# Mutating a nanobody against rare lipoprotein A

The target is rare lipoprotein A, a bacterial protein; the chain used here may be just one domain of it. The site is a surface of strands and neighbouring loops and helices, where hydrophobic side chains lie among polar and positively charged ones.

Target sequence: MLKYKSIIILCALLVINANVQAKQIIHKLHGTASWYSYQKGNRSHKTASGEIFSPHKLTAAHKTLPFGTKVLVTNLDNRQSVLVTITDRGPFIKGRVVDLSKAAALKIGIKGIQKVSMQIVS

Starting binder, a 117-residue nanobody: QVQLQESGGGLVQAGGSLRLSCKASGIISSINLMTWYRQAPGKERELVALILDNGQIYTVDSVKGRFTISRDNVQNTVYLEMNNLKPEDTAVYYCNARDRYTMREYWGQGTQVTVSS

Computed backbone of the complex, before any changes:
Amino acid sequence: MLKYKSIIILCALLVINANVQAKQIIHKLHGTASWYSYQKGNRSHKTASGEIFSPHKLTAAHKTLPFGTKVLVTNLDNRQSVLVTITDRGPFIKGRVVDLSKAAALKIGIKGIQKVSMQIVS
Amino acid sequence: QVQLQESGGGLVQAGGSLRLSCKASGIISSINLMTWYRQAPGKERELVALILDNGQIYTVDSVKGRFTISRDNVQNTVYLEMNNLKPEDTAVYYCNARDRYTMREYWGQGTQVTVSS
């Protein structure tokens, strides 16, 4: 009886540790980023969060992160970082982990498709 | 190696103000992110405010308008100006620094802030 209780406790501790490691993997993503602005002639565009998109705000699109999430995006070539707020969904392109507003992309020197890391900060 | 020294904590009445300082020393030229965290007894450590080397600042909603983070690059010191303090602000406040290239984080020892009603 006591031997099986000790095994159950150890398994529970291992499951807790695995969940922490999985959370860290989700929070530290590598992939590629691009940027977007609304198309010419589109004077307003609502993001998936319902906010009006502005290319001048430091915002980003992500497939699954909750809206309002603060994410530190680092350009892996020049190691510059920018803090963005997730306000939109996408990109839905394999290997693309985030699409940045124009202002966010400019702050870290993204000219096209760029390798980045992402770290959730709040 | 980077060392962080917090100061400015203490006991203050509700509604009062404190200014925390975090002085960085050592090999600090590649530090690009400074963050204040706090931890109340029995609670998880939580982010309070951060400042990036590009000038961006973020402050969590629970202290927005009351707390202000700033940096003095000459003294290599980051400040947390805390106004209109409330008993729920009682915690140990920790300074954190992150290296731009290695992504290594450094922690101070913390400073106690106690807000009495």
């Amino acid at each position: 009886m006591l031997k099986y209780k000790s095994i159950i406790i150890l398994c529970a501790l291992l499951v807790i540790n695995a969940n922490v490691q999985a959370k860290q993997i989700i929070h530290k993503l590598h992939g590629t980023a691009s940027w977007y602005s609304y198309q010419k002639g589109n004077r307003s565009h609502k993001t998936a969060s319902g906010e009006i998109f502005s290319p001048h705000k430091l915002t980003a699109a992500h497939k699954t992160l909750p809206f309002g999430t603060k994410v530190l995006v680092t350009n892996l070539d020049n190691r510059q970082s920018v803090l963005v707020t997730i306000t939109d969904r996408g990109p839905f392109i394999k290997g693309r982990v985030v699409d940045l507003s124009k202002a966010a992309a400019l702050k870290i020197g993204i000219k096209g498709i760029q390798k980045v890391s992402m770290q959730i900060v709040s | 190696q980077v060392q962080l020294q917090e100061s400015g904590g203490g006991l203050v009445q509700a509604g009062g103000s404190l200014r925390l300082s975090c002085k960085a020393s050592g090999i600090i030229s590649s530090i690009n992110l400074m963050t204040w965290y706090r931890q109340a007894p029995g609670k998880e450590r939580e982010l309070v405010a951060l400042i990036l080397d590009n000038g961006q600042i973020y402050t969590v909603d629970s202290v927005k308008g009351r707390f202000t983070i700033s940096r003095d690059n000459v003294q290599n010191t980051v400040y947390l100006e805390m106004n209109n303090l409330k008993p729920e602000d009682t915690a140990v406040y920790y300074c954190n620094a992150r290296d731009r290239y290695t992504m290594r984080e450094y922690w101070g020892q913390g400073t106690q802030v106690t807000v009495s009603s």

All structures here are computed, as is every verdict on whether binding rises, falls or holds; nothing is measured. Each candidate carries one mutation and is compared with the baseline, the best design up to that point. Numbering is sequential along each chain and follows no antibody scheme.

## Glutamate in place of Gln56

The binder's Gln56, in CDR2, rests against the target's Leu58, Leu83 and Lys107 and hydrogen-bonds to the Leu83 backbone.

Q: How does glutamate here change affinity for the target?

A: It is predicted to lower it sharply, and no reliable pose emerges. Glutamate has glutamine's shape but cannot donate a side-chain hydrogen bond. That loss, or the cost of burying a charge beside two leucines, may outweigh any attraction to the target's Lys107. Gln56 stays.

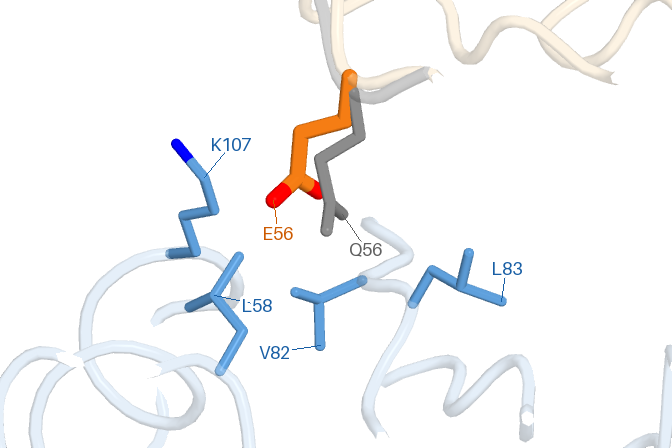
Glutamate in place of Gln56 near the target's Leu58, Val82, Leu83 and Lys107, with the old side chain gray, the new one orange and target residues blue. These views use one predicted model apiece and draw its polar contacts as dashes; the text counts only contacts that most of the models share.

## Asparagine in place of Arg98

The binder's Arg98, in CDR3, hydrogen-bonds to the target's Gln119.

Q: Is binding enhanced by the asparagine variant?

A: No, it is predicted to be diminished, and the binder cannot be placed with confidence. Asparagine is polar but much shorter, so it probably lacks the reach that arginine provides. The baseline keeps Arg98.

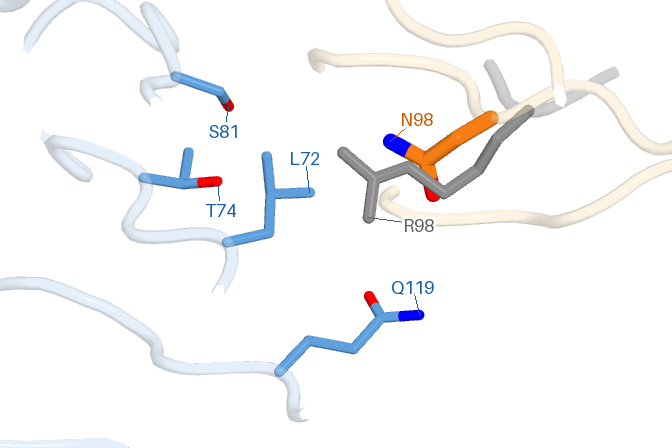
Asparagine in place of Arg98, with the target's Leu72, Thr74, Ser81 and Gln119.

## Serine in place of Tyr101

The binder's Tyr101, also in CDR3, lies against the target's Arg79.

Q: Does serine strengthen or weaken the complex?

A: It is predicted to strengthen it. Ser101 hydrogen-bonds to the target's Arg79 through its own backbone. The binder's Met103 now meets Arg79 too and its Tyr58 reaches the target's Val121, while its Arg100 loses a hydrogen bond to the Arg79 backbone. Removing the ring plausibly lets the loop settle differently around this arginine. Ser101 joins the baseline.

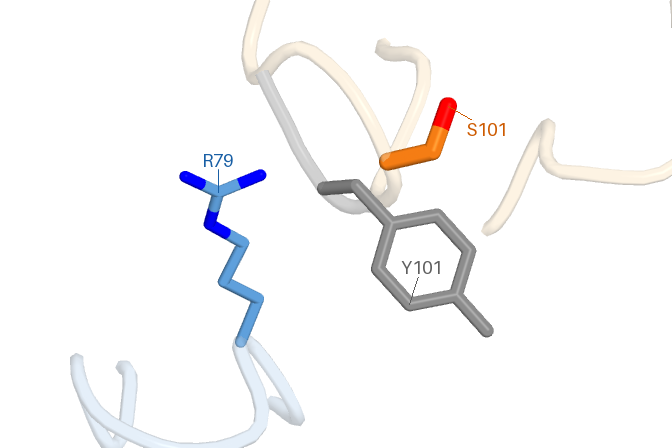
Serine in place of Tyr101, beside the target's Arg79.

## Glycine in place of Met103

In the new baseline, CDR3's Met103 leans on the target's Arg79.

Q: How does glycine here change affinity?

A: It probably raises it, according to the prediction. Gly103 only grazes Arg79, but contacts appear elsewhere: the binder's Asn32 hydrogen-bonds to the target's Arg79 backbone, its Tyr37 meets the target's Ile26, and its Leu52 touches the target's Ser81. Giving up one side chain may let the rest of the binder seat more closely. Gly103 is carried forward.

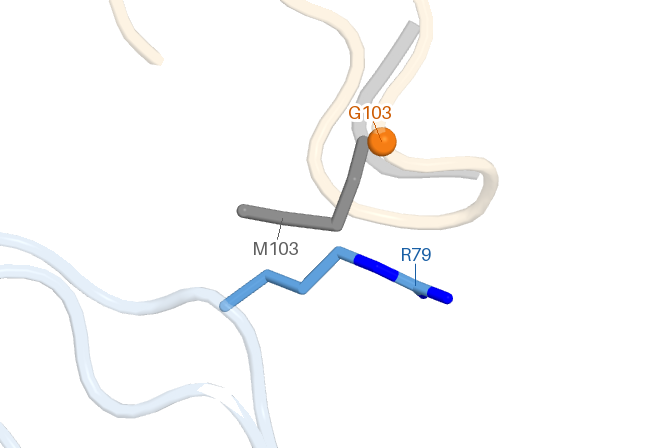
Glycine in place of Met103, beside the target's Arg79.

## Tyrosine in place of Arg98

The binder's Arg98 now hydrogen-bonds to the target's Thr74 and Ser81.

Q: Is binding enhanced by the tyrosine variant?

A: No, predicted binding is greatly diminished. The binder adopts a different pose, with Tyr98 against the target's Lys70 and Ser122 and hydrogen-bonded to its Gly68 backbone. A rigid ring with one hydroxyl probably cannot bridge the partners that arginine's flexible chain and several donors can. Arg98 remains.

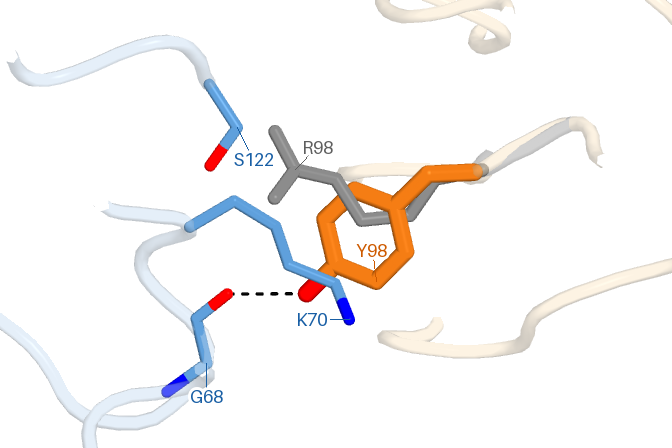
Tyrosine in place of Arg98, with the target's Gly68, Lys70 and Ser122.

## Aspartate in place of Thr102

The binder's Thr102, in CDR3, only brushes the target's Arg79.

Q: Does aspartate strengthen or weaken the complex?

A: It is predicted to do neither. Asp102 is just as marginal a contact, and no salt bridge appears. Opposite charges seem to offer little unless the side chains are positioned to meet. The baseline keeps threonine.

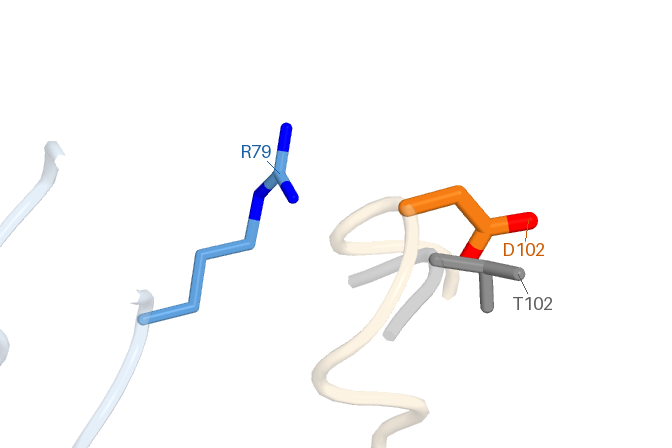
Aspartate in place of Thr102, near the target's Arg79.

## Isoleucine in place of Leu52

The binder's Leu52, in CDR2, sits against the target's Leu72, Ser81 and Val82.

Q: How does isoleucine here change affinity?

A: It is expected to raise it. Ile52 keeps the contacts with the target's Leu72 and Val82 and drops the one with Ser81, which does not by itself explain the gain. Isoleucine branches closer to the backbone and may simply fit this hydrophobic patch better. Ile52 enters the baseline.

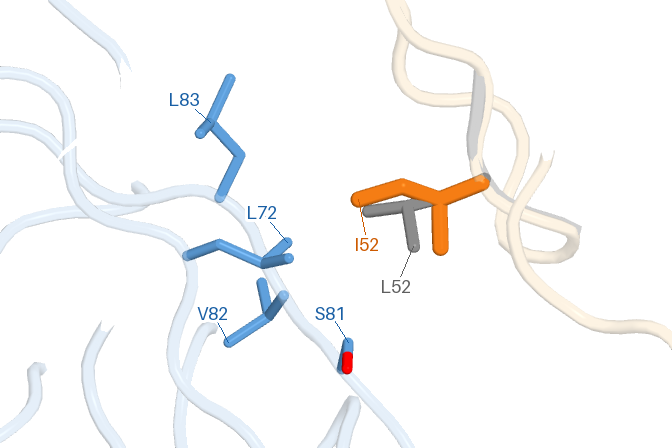
Isoleucine in place of Leu52, with the target's Leu72, Ser81, Val82 and Leu83.

## Leucine in place of Gly103

The binder's Gly103 makes only slight contact with the target's Arg79.

Q: Is binding enhanced by the leucine variant?

A: No, it is predicted to be much diminished. Leu103 does press against Arg79, but the pose shifts. The binder's Asn32 and Arg98 both lose their hydrogen bonds to the target's Arg79 backbone, and its Tyr37 leaves the target's Ile26. The added bulk seems to push more useful contacts apart. Gly103 stays.

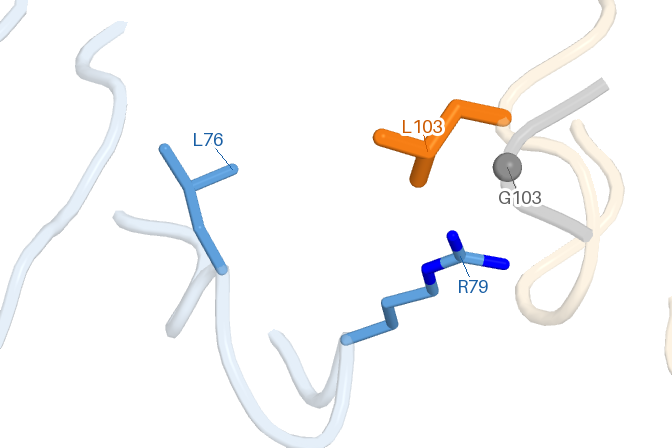
Leucine in place of Gly103, with the target's Leu76 and Arg79.

## Phenylalanine in place of Gly103

This candidate puts an aromatic ring where the binder's glycine skims the target's Arg79.

Q: Does phenylalanine strengthen or weaken the complex?

A: It weakens the modelled complex severely. Phe103 touches the target's Lys28, Thr74, Leu76 and Arg79, yet the binder shifts, losing its Tyr37 contact with the target's Ile26 and its Arg98 bond to the Arg79 backbone. A well-surrounded side chain can apparently still be a liability if it displaces the rest of the interface. Glycine is retained.

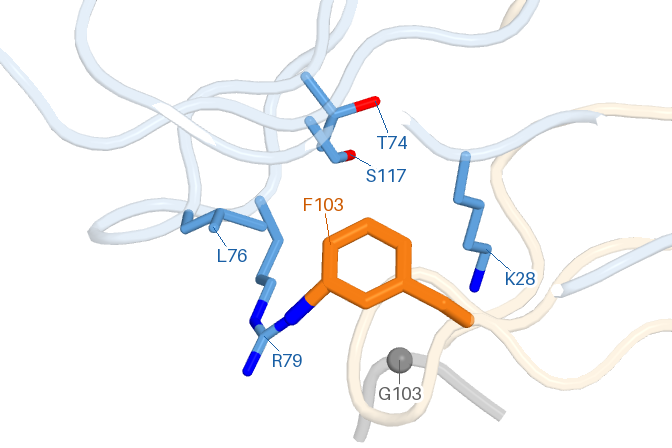
Phenylalanine in place of Gly103, with the target's Lys28, Thr74, Leu76, Arg79 and Ser117.

## Proline in place of Ile52

The binder's Ile52 nestles against the target's Leu72 and Val82.

Q: How does proline here change affinity?

A: The prediction is a steep drop, with no dependable pose. Proline is nonpolar, but it reaches less far, lacks a backbone NH and restricts the chain's geometry. It probably disturbs both the hydrophobic contact and the shape of CDR2. Ile52 stays.

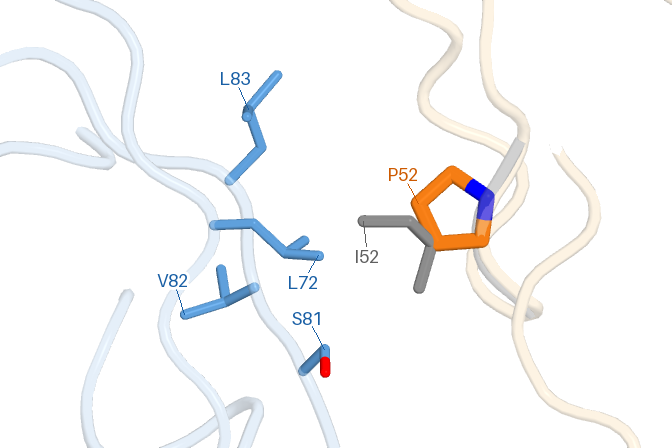
Proline in place of Ile52, with the target's Leu72, Ser81, Val82 and Leu83.

## Aspartate in place of Asn32

The binder's Asn32, in CDR1, hydrogen-bonds to the backbone of the target's Arg79.

Q: Is binding enhanced by the aspartate variant?

A: No, it is computed to be far weaker. Asp32 hardly meets Arg79, and the binder's Arg98 loses its bond to that backbone as well. A new contact between the binder's Asn54 and the target's Lys107 does not compensate. Asparagine likely donates to a backbone carbonyl, which aspartate would repel. Asn32 is kept.

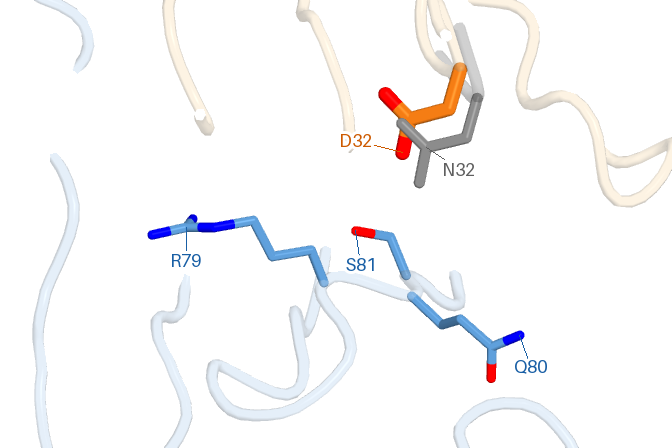
Aspartate in place of Asn32, with the target's Arg79, Gln80 and Ser81.

## Methionine in place of Ile57

The binder's Ile57, in CDR2, has no consistent contact with the target.

Q: Does methionine strengthen or weaken the complex?

A: Neither, by the prediction. Met57 finds no lasting partner either. Although both its neighbours in the chain touch the target, this side chain probably points away. The baseline keeps isoleucine.

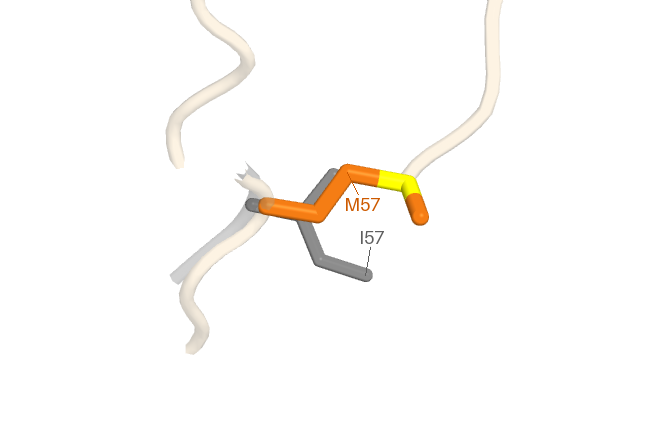
Methionine in place of Ile57, with no target residue close enough to be drawn.

## Glutamate in place of Ile52

Here a charged side chain replaces the binder's isoleucine where it meets the target's Leu72 and Val82.

Q: How does glutamate here change affinity?

A: It is predicted to lower it greatly, and no trustworthy pose is found. A carboxylate against leucine and valine would have to shed water without gaining a polar partner, a likely reason for the drop. Ile52 remains.

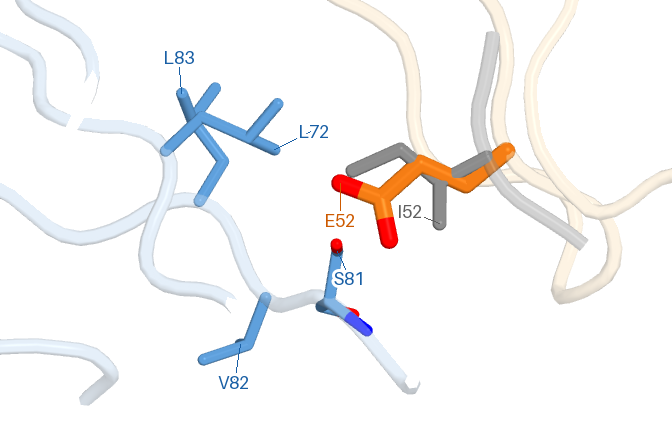
Glutamate in place of Ile52, with the target's Leu72, Ser81, Val82 and Leu83.

## Isoleucine in place of Gly103

This candidate adds a branched side chain at the binder's Gly103, which is only just in reach of the target's Arg79.

Q: Is binding enhanced by the isoleucine variant?

A: No, it is expected to be strongly diminished. Ile103 contacts the target's Arg79, the pose moves, and the binder's Arg98, Arg100 and Ser101 all lose hydrogen bonds to that residue. Methionine, leucine, phenylalanine and isoleucine all trail glycine here, suggesting that the loop needs free space or glycine's flexibility. Gly103 stays.

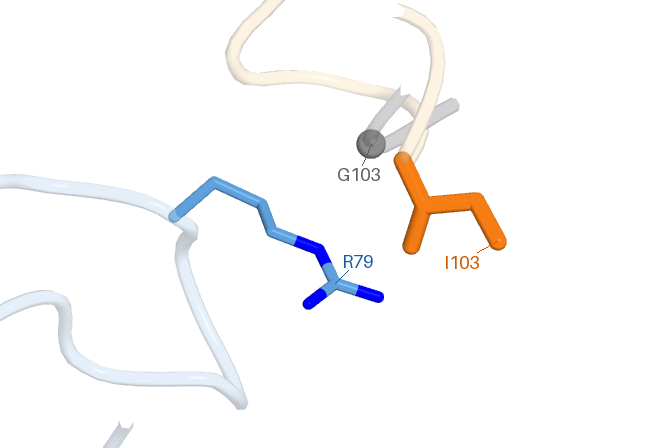
Isoleucine in place of Gly103, beside the target's Arg79.

## Tryptophan in place of Arg98

The binder's Arg98 hydrogen-bonds to the target's Thr74, Ser81 and Arg79 backbone, while lying near the like-charged Lys28.

Q: Does tryptophan strengthen or weaken the complex?

A: It is predicted to weaken it greatly, leaving the pose uncertain. As with asparagine and tyrosine, the replacement probably cannot match arginine's combination of reach and hydrogen-bond donors. Those appear to matter more than any repulsion from the target's Lys28. Arg98 is retained.

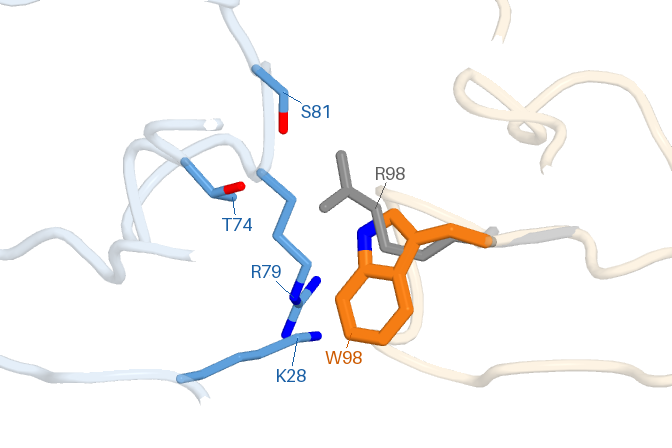
Tryptophan in place of Arg98, with the target's Lys28, Thr74, Arg79 and Ser81.

## Tryptophan in place of Tyr58

The binder's Tyr58, in CDR2, lies against the target's Lys70, Leu83, Val121 and Ser122.

Q: How does tryptophan here change affinity?

A: It probably lowers it, the prediction says. Trp58 touches the same residues, but the binder's Tyr37 loses contact with the target's Ile26. The larger ring may nudge the binder enough to loosen that distant contact. Tyr58 stays.

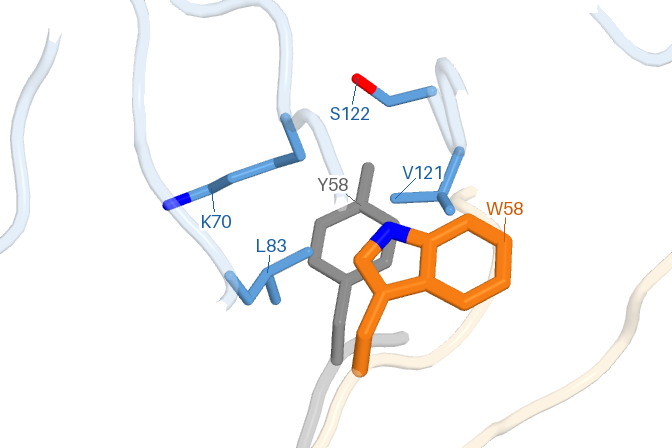
Tryptophan in place of Tyr58, with the target's Lys70, Leu83, Val121 and Ser122.

## The resulting design

The best design has serine in place of Tyr101, glycine in place of Met103 and isoleucine in place of Leu52. It is predicted to bind far better than the starting nanobody, though its modelled interface is only moderately confident.

Final sequence: QVQLQESGGGLVQAGGSLRLSCKASGIISSINLMTWYRQAPGKERELVALIIDNGQIYTVDSVKGRFTISRDNVQNTVYLEMNNLKPEDTAVYYCNARDRSTGREYWGQGTQVTVSS

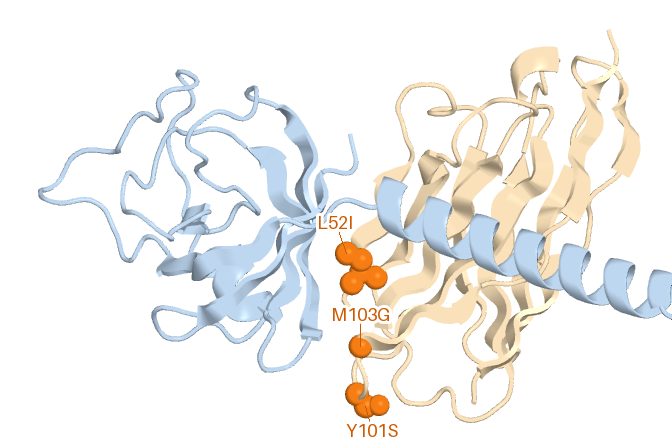
The whole final complex, with the target pale blue, the binder pale orange and the side chains that differ from the start as orange spheres.

## What this target wants

The predictions favor a binder that hydrogen-bonds along the target's stretch from Arg79 to Leu83. The binder's Asn32, Asn54 and Gln56 bond to the backbone of the target's Arg79, Ser81 and Leu83, respectively. Its long, donor-rich Arg98 links the target's Thr74, Ser81 and Arg79, while its Arg100 and Ser101 hold Arg79 through their own backbones. Around that arginine they favor little bulk: serine at binder position 101 and glycine at 103.

Alongside this network, they favor well-fitted packing, with the binder's Ile52 on the target's Leu72 and Val82, and its Tyr58 on the patch around Leu83 and Val121. Further modelled contacts, not tested by mutation, include the binder's Leu47 on the target's Val121, its Tyr37 and Trp107 on Ile26, and its Glu105 in a salt bridge with Lys28.

The predictions argue against acidic side chains at binder positions 32, 52 and 56, proline at 52, bulk at 103, tryptophan at 58, and shorter or aromatic replacements for Arg98. Positions 57 and 102 appear indifferent to the one mutation tried at each.